Designing a minibinder against a Halobacteriales oxidase family protein

The site on this pyridoxamine 5'-phosphate oxidase family protein from Halobacteriales mixed hydrophobic side chains with exposed backbone and a largely acidic rim. A binder had to cover the greasy surface without burying polar groups that lacked a partner. All structures and changes in binding described here came from computation, not experiment.

Target sequence: MGDTDSHRLDDDALDAVLSTGGVGVLAFASGADDPPHSVPVSYGYDAETESLFFRLAVGGDSTKAELLDAPATFTVYREGEDGYESVVAQGQLESIAEEDVDPSVLDGLSRVDIPLFDAFERDTREIQFEFVRLDAADATGKRTLE

Starting 90-residue binder: SEEEEYRRYMEEVKRRFREKLEEIRREIEEYREKVKRGEATEEEVDRLFQNFLPIWVQVLQLEEPDEELIRKAEELHRMFRELAAELRRQ

A model of the two together, with the target as the first chain:
């Protein structure tokens, strides 16, 4: 029997990839004749809530409502022992309310890279940045041998 | 020395976070009064929280953790929860 299922990450391996943090790609659907809109993003992850966190620009070309209504796909990969490991998560982005921030969520958020400059000059900018959450409970992972 | 310059830089960064957290506290206190008068919306309080959250995260990201800044941010979070709960009761 081949190892058809041996390329799929189990839950522990999937959590390990996402817990590394760093940069992945968020992709949003476009019109039927257009390529998807894709952006590299810093991300955080909380295994207890199975949540991914991002900090995204709001304003300029995108409104908060448009951002939160758009279904998205998040993809990340890293080099593992036997090749590359990748994770894909899909869903709609959600705001993070004050009641949602418990210690594990805060730890996940703390892995999202935020330039120090933003803390001190945010009030004068037209573009705001918002934290958003993506449910990763249905995320899938794969190992690709080299 | 480079160590003295780094220390001065970190002291300045922490001072600016203290000022920012105090600014946010004043804004929360202003909104507490607005909520009492029925003059605040959920959207306005949420906007204030969204402005606070990255500051809280950045305090946690400091290479030299500052327990006073962390405690101040945790207190502000408690105040946000109280403010939002009061607004929902109206």
């Amino acid at each position: 029997m081949g190892d058809t299922d041996s390329h799929r990450l189990d839950d522990d391996a999937l959590d390990a990839v996402l817990s590394t943090g760093g940069v992945g790609v968020l992709a949003f659907a476009s019109g039927a004749d257009d390529p998807p809109h894709s952006v590299p993003v810093s991300y955080g992850y909380d295994a207890e809530t199975e949540s991914l966190f991002f900090r995204l620009a709001v304003g300029g070309d995108s409104t908060k409502a448009e951002l939160l209504d758009a279904p998205a796909t998040f993809t990340v990969y890293r080099e593992g022992e036997d090749g590359y490991e990748s994770v894909v998560a899909q869903g709609q982005l959600e705001s993070i309310a004050e009641e949602d921030v418990d210690p594990s969520v805060l730890d996940g958020l703390s892995r999202v890279d935020i330039p120090l400059f933003d803390a001190f000059e945010r009030d004068t900018r037209e573009i705001q940045f918002e934290f958003v959450r993506l449910d990763a409970a249905d995320a899938t992972g794969k190992r690709t041998l080299e | 020395s480079e160590e003295e310059e780094y220390r001065r830089y970190m002291e300045e960064v922490k001072r600016r976070f203290r000022e920012k957290l105090e600014e946010i506290r004043r804004e929360i206190e202003e909104y507490r009064e607005k909520v009492k008068r029925g003059e605040a919306t959920e959207e306005e309080v949420d906007r204030l929280f969204q402005n606070f959250l990255p500051i809280w995260v950045q305090v946690l990201q400091l290479e030299e953790p500052d327990e006073e800044l962390i405690r101040k941010a945790e207190e502000l979070h408690r105040m946000f929860r109280e403010l939002a709960a009061e607004l929902r009761r109206q």

The binder's second helix ran across target Val101, Leu106, Leu109, Ile114 and Phe131. Its first helix covered target Leu116 and Phe120, and its third faced target Glu98 and Glu99. Every replacement was made in the binder, and each mutant was compared with the template, meaning the best design up to that point.

Phe17Gly + Trp56Met reduced predicted binding. In the first helix, Phe17 had rested against target Leu116 and Phe120, whereas glycine held no contact. In the second, Trp56 had spanned target Val101 and Leu106, whereas methionine reached only Leu106. Losing either aromatic surface could have been responsible.

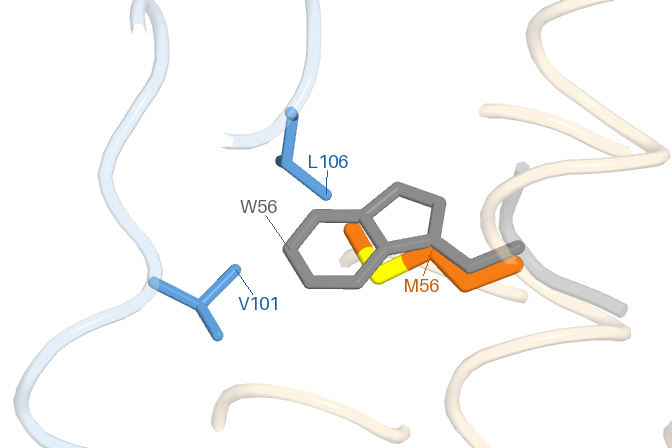
Trp56Met beside target Val101 and Leu106, with the old side chain gray, the new one orange and target residues blue. Here and below, any dashes link polar atoms that lie close in one sampled model; the text follows the consensus of the predictions, so the two can differ.

Gln58Tyr scored below the template. This second-helix glutamine had hydrogen-bonded to the backbone of target Ile114 and Pro115. Tyrosine kept the packing against target Ile114 and Ala119 and added Leu116, but gave up those bonds, suggesting that extra hydrophobic contact did not compensate.

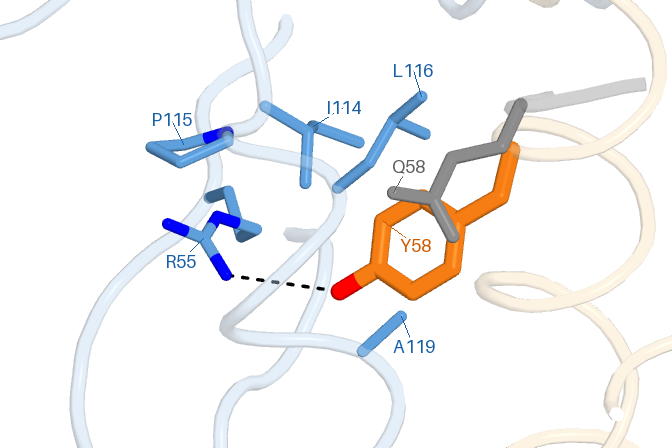
Gln58Tyr near target Ile114, Pro115, Leu116 and Ala119.

With Pro54Gly, computed binding went up. Proline had leaned on target Phe131 from within the second helix, and glycine only grazed target Ile114 and Phe131. However, binder Gln50 gained a hydrogen bond to the backbone of target Phe131, and binder Arg47 met target Gln128. Removing the rigid ring may have let the helix settle more comfortably. This mutant became the template.

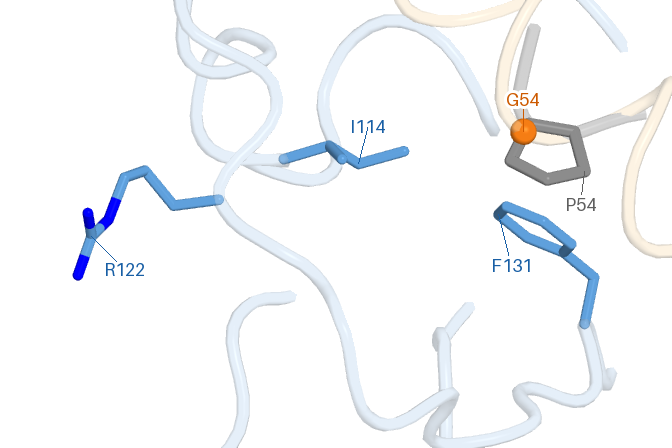
Pro54Gly with target Ile114, Arg122 and Phe131.

Trp56Val + Gln58Ile ranked far lower. The binder shifted on the target: Val56 met target Leu116 instead of Val101 and Leu106, and Ile58 found no lasting partner. Binder Arg88 also lost its salt bridges to target Glu98 and Glu99. Removing a broad ring and a hydrogen-bonding amide together probably left too little to hold the helix in register.

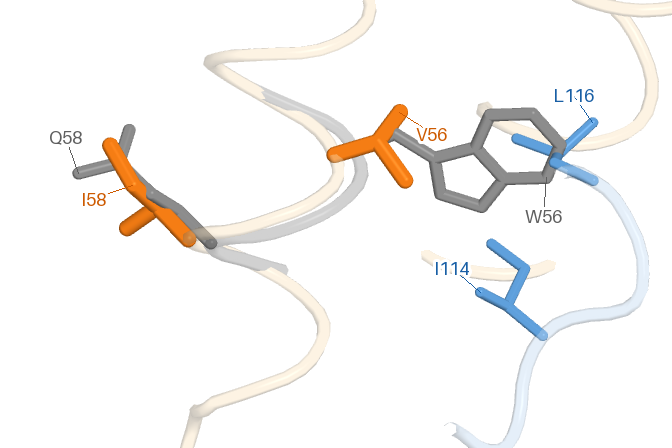
Trp56Val + Gln58Ile near target Ile114 and Leu116, with the old binder laid onto the new pose.

Gly54Ala + Ala84Ser was expected to reduce affinity. Ala54 restored packing against target Phe131, while Ser84, in the third helix, kept little of alanine's contact with target Glu98. Even a methyl group might have crowded position 54, but its effect could not be separated from the serine's.

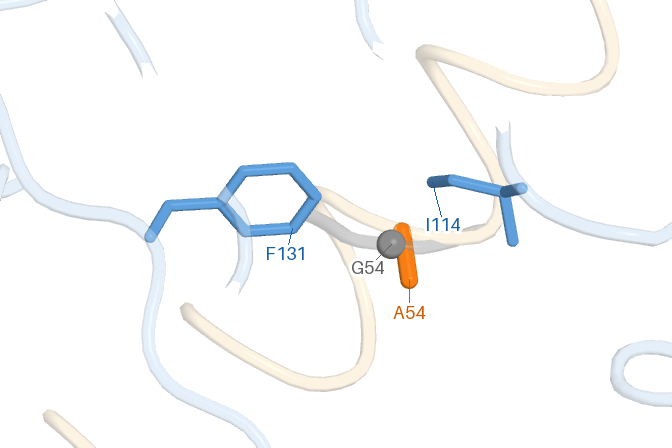
Gly54Ala beside target Ile114 and Phe131.

Predicted binding fell sharply for Leu53Gln + Arg81Lys. Leu53 had nestled against target Leu109 and Phe131, and Arg81 against target Glu98. The mutant could not be placed reliably, so its contacts were unknown. A polar amide in the hydrophobic center seemed the likelier cause, although neither replacement was tested alone.

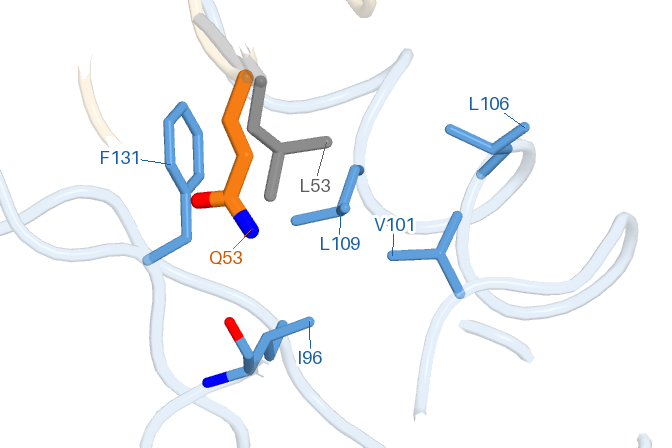
Leu53Gln laid onto the earlier design's pose, among target Ile96, Val101, Leu106, Leu109 and Phe131.

Gln58Lys left predicted binding essentially unchanged. Glutamine in this template bonded to the backbone of target Pro115; lysine bonded to that of Ile114 and lay along target Ile114, Leu116 and Ala119. Another flexible hydrogen-bond donor could apparently serve here, but the template kept glutamine.

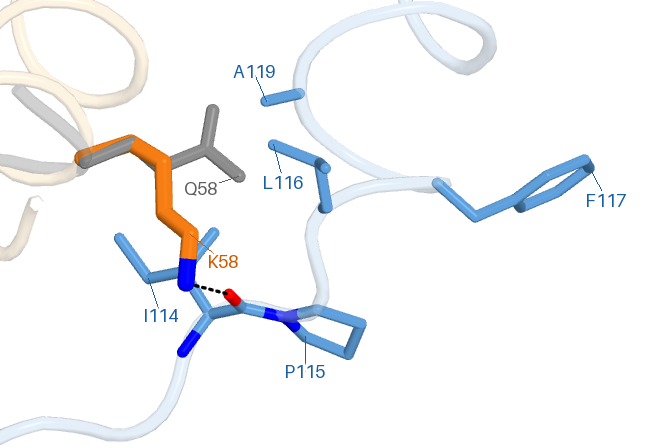
Gln58Lys near target Ile114, Pro115, Leu116 and Ala119.

Tyr9Leu + Lys20Gln ranked higher than the template. Position 9 only brushed target Leu116 with either side chain. Lys20 had skimmed target Glu121, whereas Gln20 hydrogen-bonded to target Arg122 and the backbone of Ala119. Binder Arg16 gained a salt bridge to target Asp123 and binder Glu12 met target Phe120, although binder Phe17 left target Leu116. The contacts pointed to the neutral amide, which can accept a bond from arginine where lysine would be repelled, but did not exclude a contribution from Leu9. Both replacements were carried into the new template.

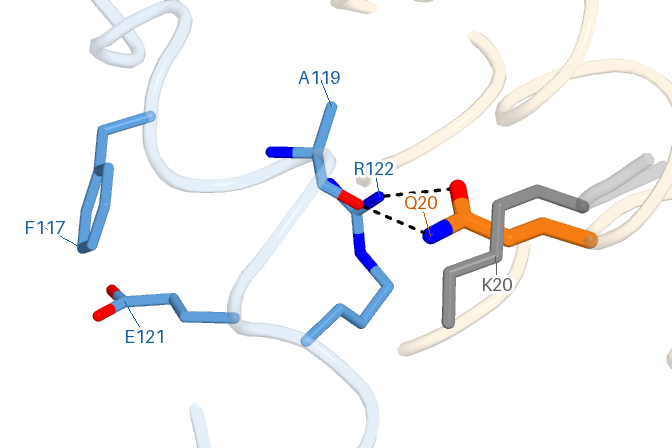
Lys20Gln with target Ala119, Glu121 and Arg122.

Computed binding went down with Leu62Tyr. This loop leucine had made no stable contact, and tyrosine reached target Leu116. Meanwhile, the links from binder Arg16 to target Asp123 and from binder Gln20 to target Arg122 disappeared. Accommodating the ring may have disturbed the first helix.

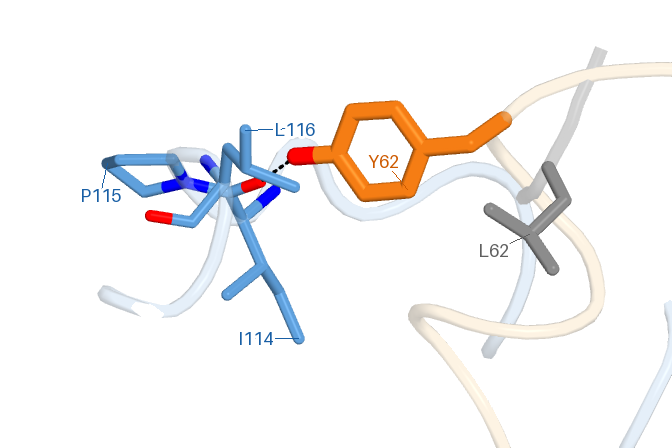
Leu62Tyr beside target Ile114, Pro115 and Leu116.

Gln61Asn + Leu62Tyr scored far below the template. Gln61, at the end of the second helix, had hydrogen-bonded to the backbone of target Ser110 and Val112. Asparagine, one methylene shorter, scarcely reached them, and Tyr62 had no consistent partner. The drop exceeded that for Leu62Tyr alone, implicating the lost backbone bonds.

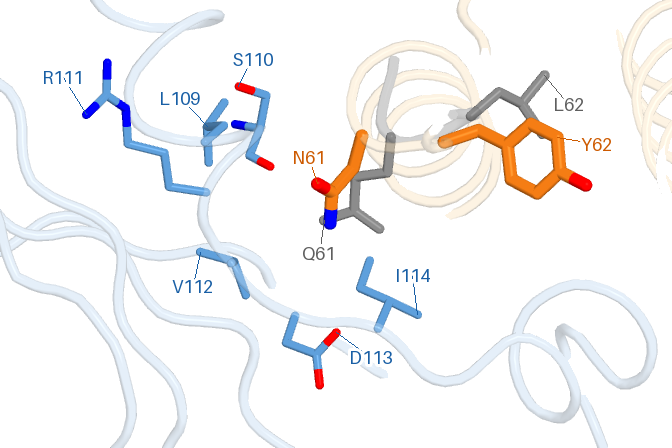
Gln61Asn + Leu62Tyr near target Ser110, Val112 and Asp113.

Gln58Tyr + Gln61Asn greatly reduced predicted binding. Tyr58 traded hydrogen bonds to target Arg122 and the Pro115 backbone for more packing, while Asn61 held the backbone of target Ser110 but not Val112. Weakening two neighboring polar anchors probably explained the size of the loss.

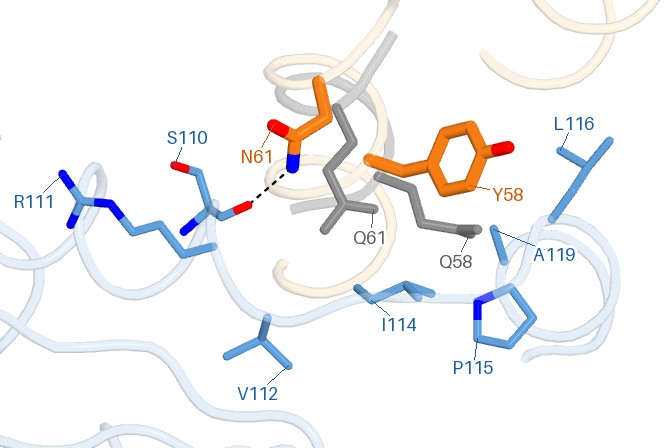
Gln58Tyr + Gln61Asn with target Ser110, Val112, Ile114, Pro115 and Leu116.

On its own, Gln61Asn ranked lower. The bond to target Ser110 survived, but the one to target Val112 did not, and binder Arg16 lost its hold on target Ala119 and Asp123. Since both side chains ended in an amide, the difference most likely lay in reach.

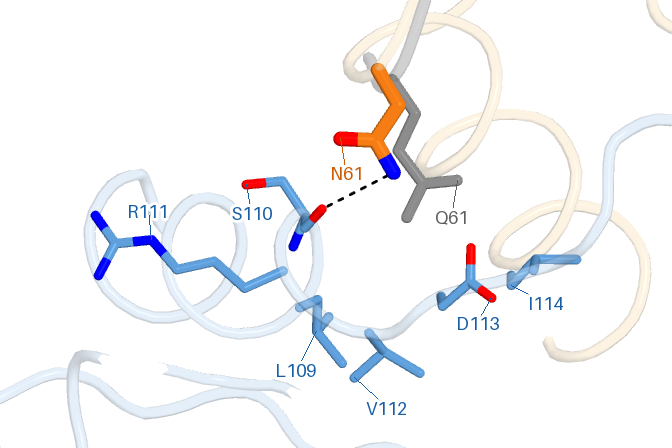
Gln61Asn beside target Ser110, Val112 and Asp113.

For Gln58Tyr + Arg81Leu, expected affinity declined. Leu81 lay against target Glu99 as well as Glu98, which arginine had already touched. Tyr58 again exchanged hydrogen bonds for packing, and binder Arg16 and Gln20 lost polar contacts. The result was consistent with the earlier cost of Gln58Tyr alone.

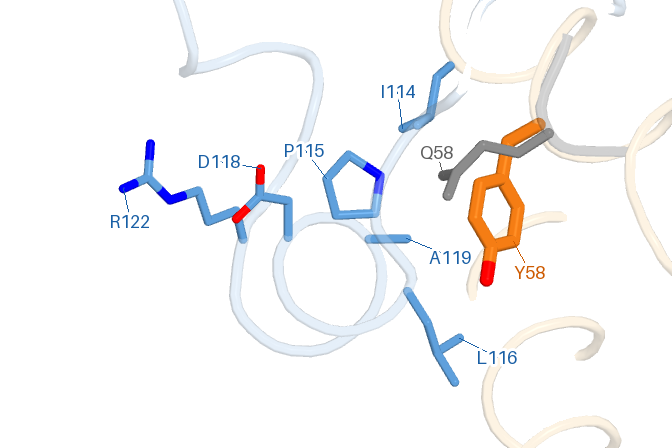
Gln58Tyr among target Ile114, Pro115, Leu116, Ala119 and Arg122.

Gln58Tyr + Leu62Tyr lowered computed binding. Tyr58 covered target Ile114, Leu116 and Ala119 without glutamine's hydrogen bonds, and Tyr62, like leucine, made no lasting contact. Binder Arg16 and Gln20 both released the backbone of target Ala119, so the added bulk seemed to cost bonds elsewhere too.

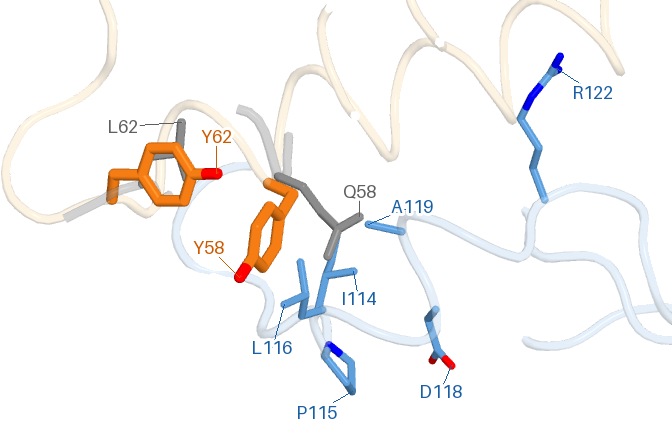
Gln58Tyr + Leu62Tyr near target Ile114, Pro115, Leu116, Ala119 and Arg122.

Gln61Phe scored below the template. The ring lay against target Leu106 and Ser110 but could not make glutamine's bonds to the backbone of target Ser110 and Val112. Together with the asparagine result, this suggested that the position needed both polarity and length.

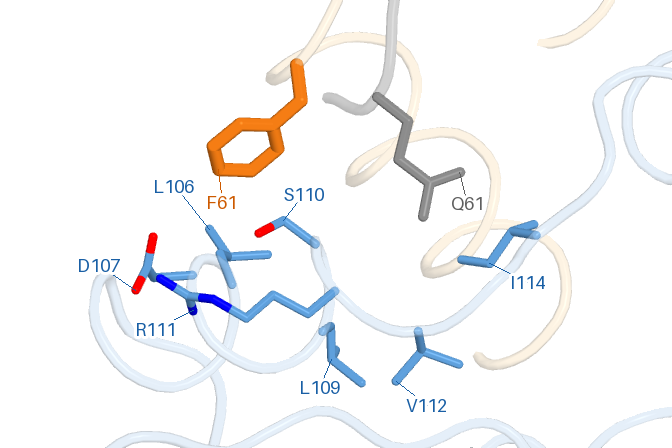
Gln61Phe with target Leu106, Ser110 and Val112.

Phe17Trp ranked about level with the template and was not kept. The larger ring retained contact with target Ala119 and added Leu116, while binder Arg16 lost its bond to target Ala119 and binder Phe49 left target Val101. Gains and losses may have canceled.

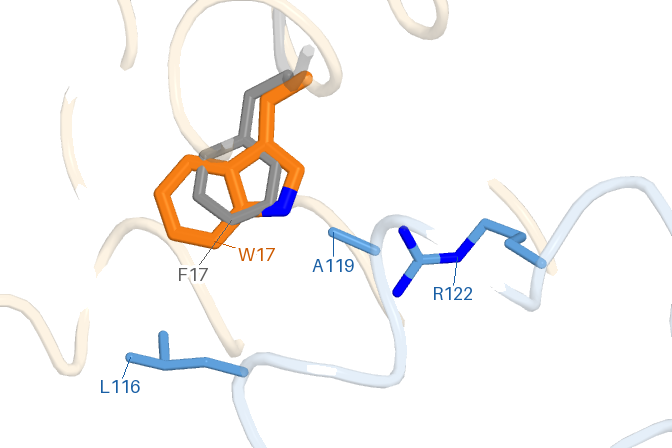
Phe17Trp beside target Leu116, Ala119 and Arg122.

Val13Ala + Leu62Tyr was predicted to weaken binding. In the first helix, Val13 had fitted against target Leu116 and Phe120, which alanine hardly reached, and Tyr62 only grazed target Leu116. Lost packing plausibly contributed, but Leu62Tyr had been unfavorable by itself, leaving the alanine's share uncertain.

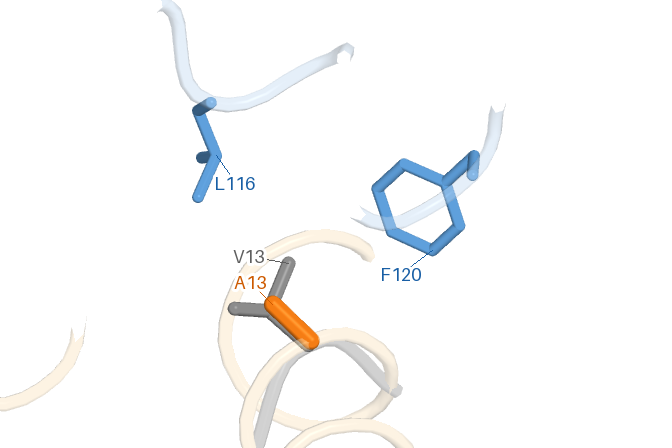
Val13Ala near target Leu116 and Phe120.

Arg81Leu made little difference to computed binding and was not carried forward. Leucine preserved contact with target Glu98 and added Glu99, while binder Arg88 lost its salt bridge to target Glu98. Despite the acidic surroundings, position 81 did not appear to need a positive charge.

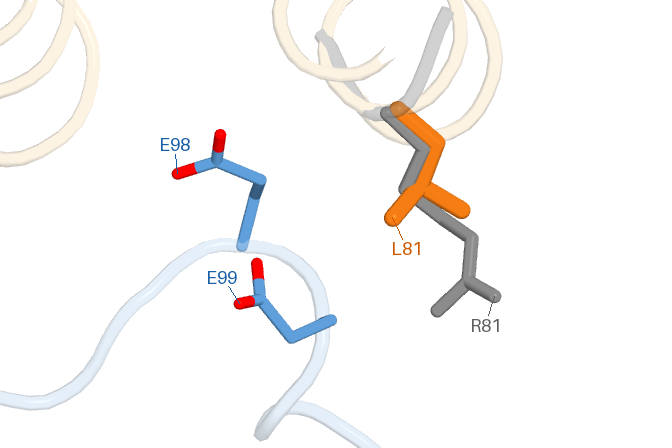
Arg81Leu beside target Glu98 and Glu99.

The best design overall carried Tyr9Leu + Lys20Gln + Pro54Gly. It ranked higher than the starting binder, and its interface was predicted with confidence.

Final sequence: SEEEEYRRLMEEVKRRFREQLEEIRREIEEYREKVKRGEATEEEVDRLFQNFLGIWVQVLQLEEPDEELIRKAEELHRMFRELAAELRRQ

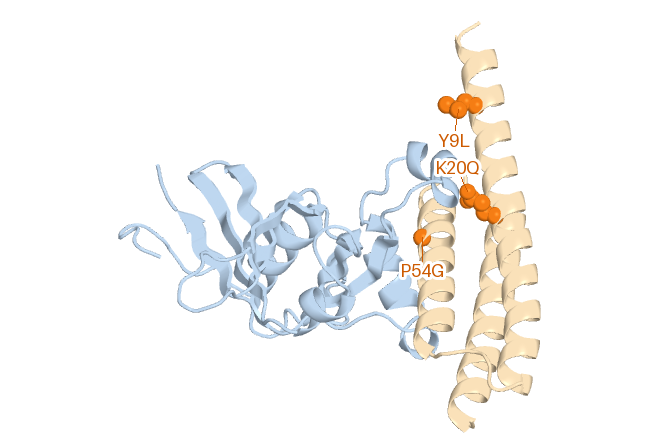
The whole final complex, with the target pale blue, the binder pale orange and the side chains that differ from the start as orange spheres.

The predictions favored a second helix with a hydrophobic center and polar anchors on the target backbone. Binder Leu53, Trp56 and Val57 covered the patch around target Leu106, Leu109 and Phe131. Mutants that made position 53 polar or shrank position 56 ranked lower, though each carried another replacement. Glycine was preferred at position 54. Position 58 favored a flexible donor, glutamine or lysine, and position 61 favored glutamine, long enough to bond to both target Ser110 and Val112.

On the first helix, the favored arrangement placed Val13 and an aromatic residue at position 17 against the target's Leu116 to Phe120 stretch, with neutral Gln20, introduced alongside Leu9, facing target Arg122. On the third, Arg88 paired with the acidic rim, while position 81 accepted arginine or leucine. The predictions argued against shortening Gln61, putting tyrosine at binder position 62, or trading the backbone hydrogen bonds of positions 58 and 61 for aromatic packing.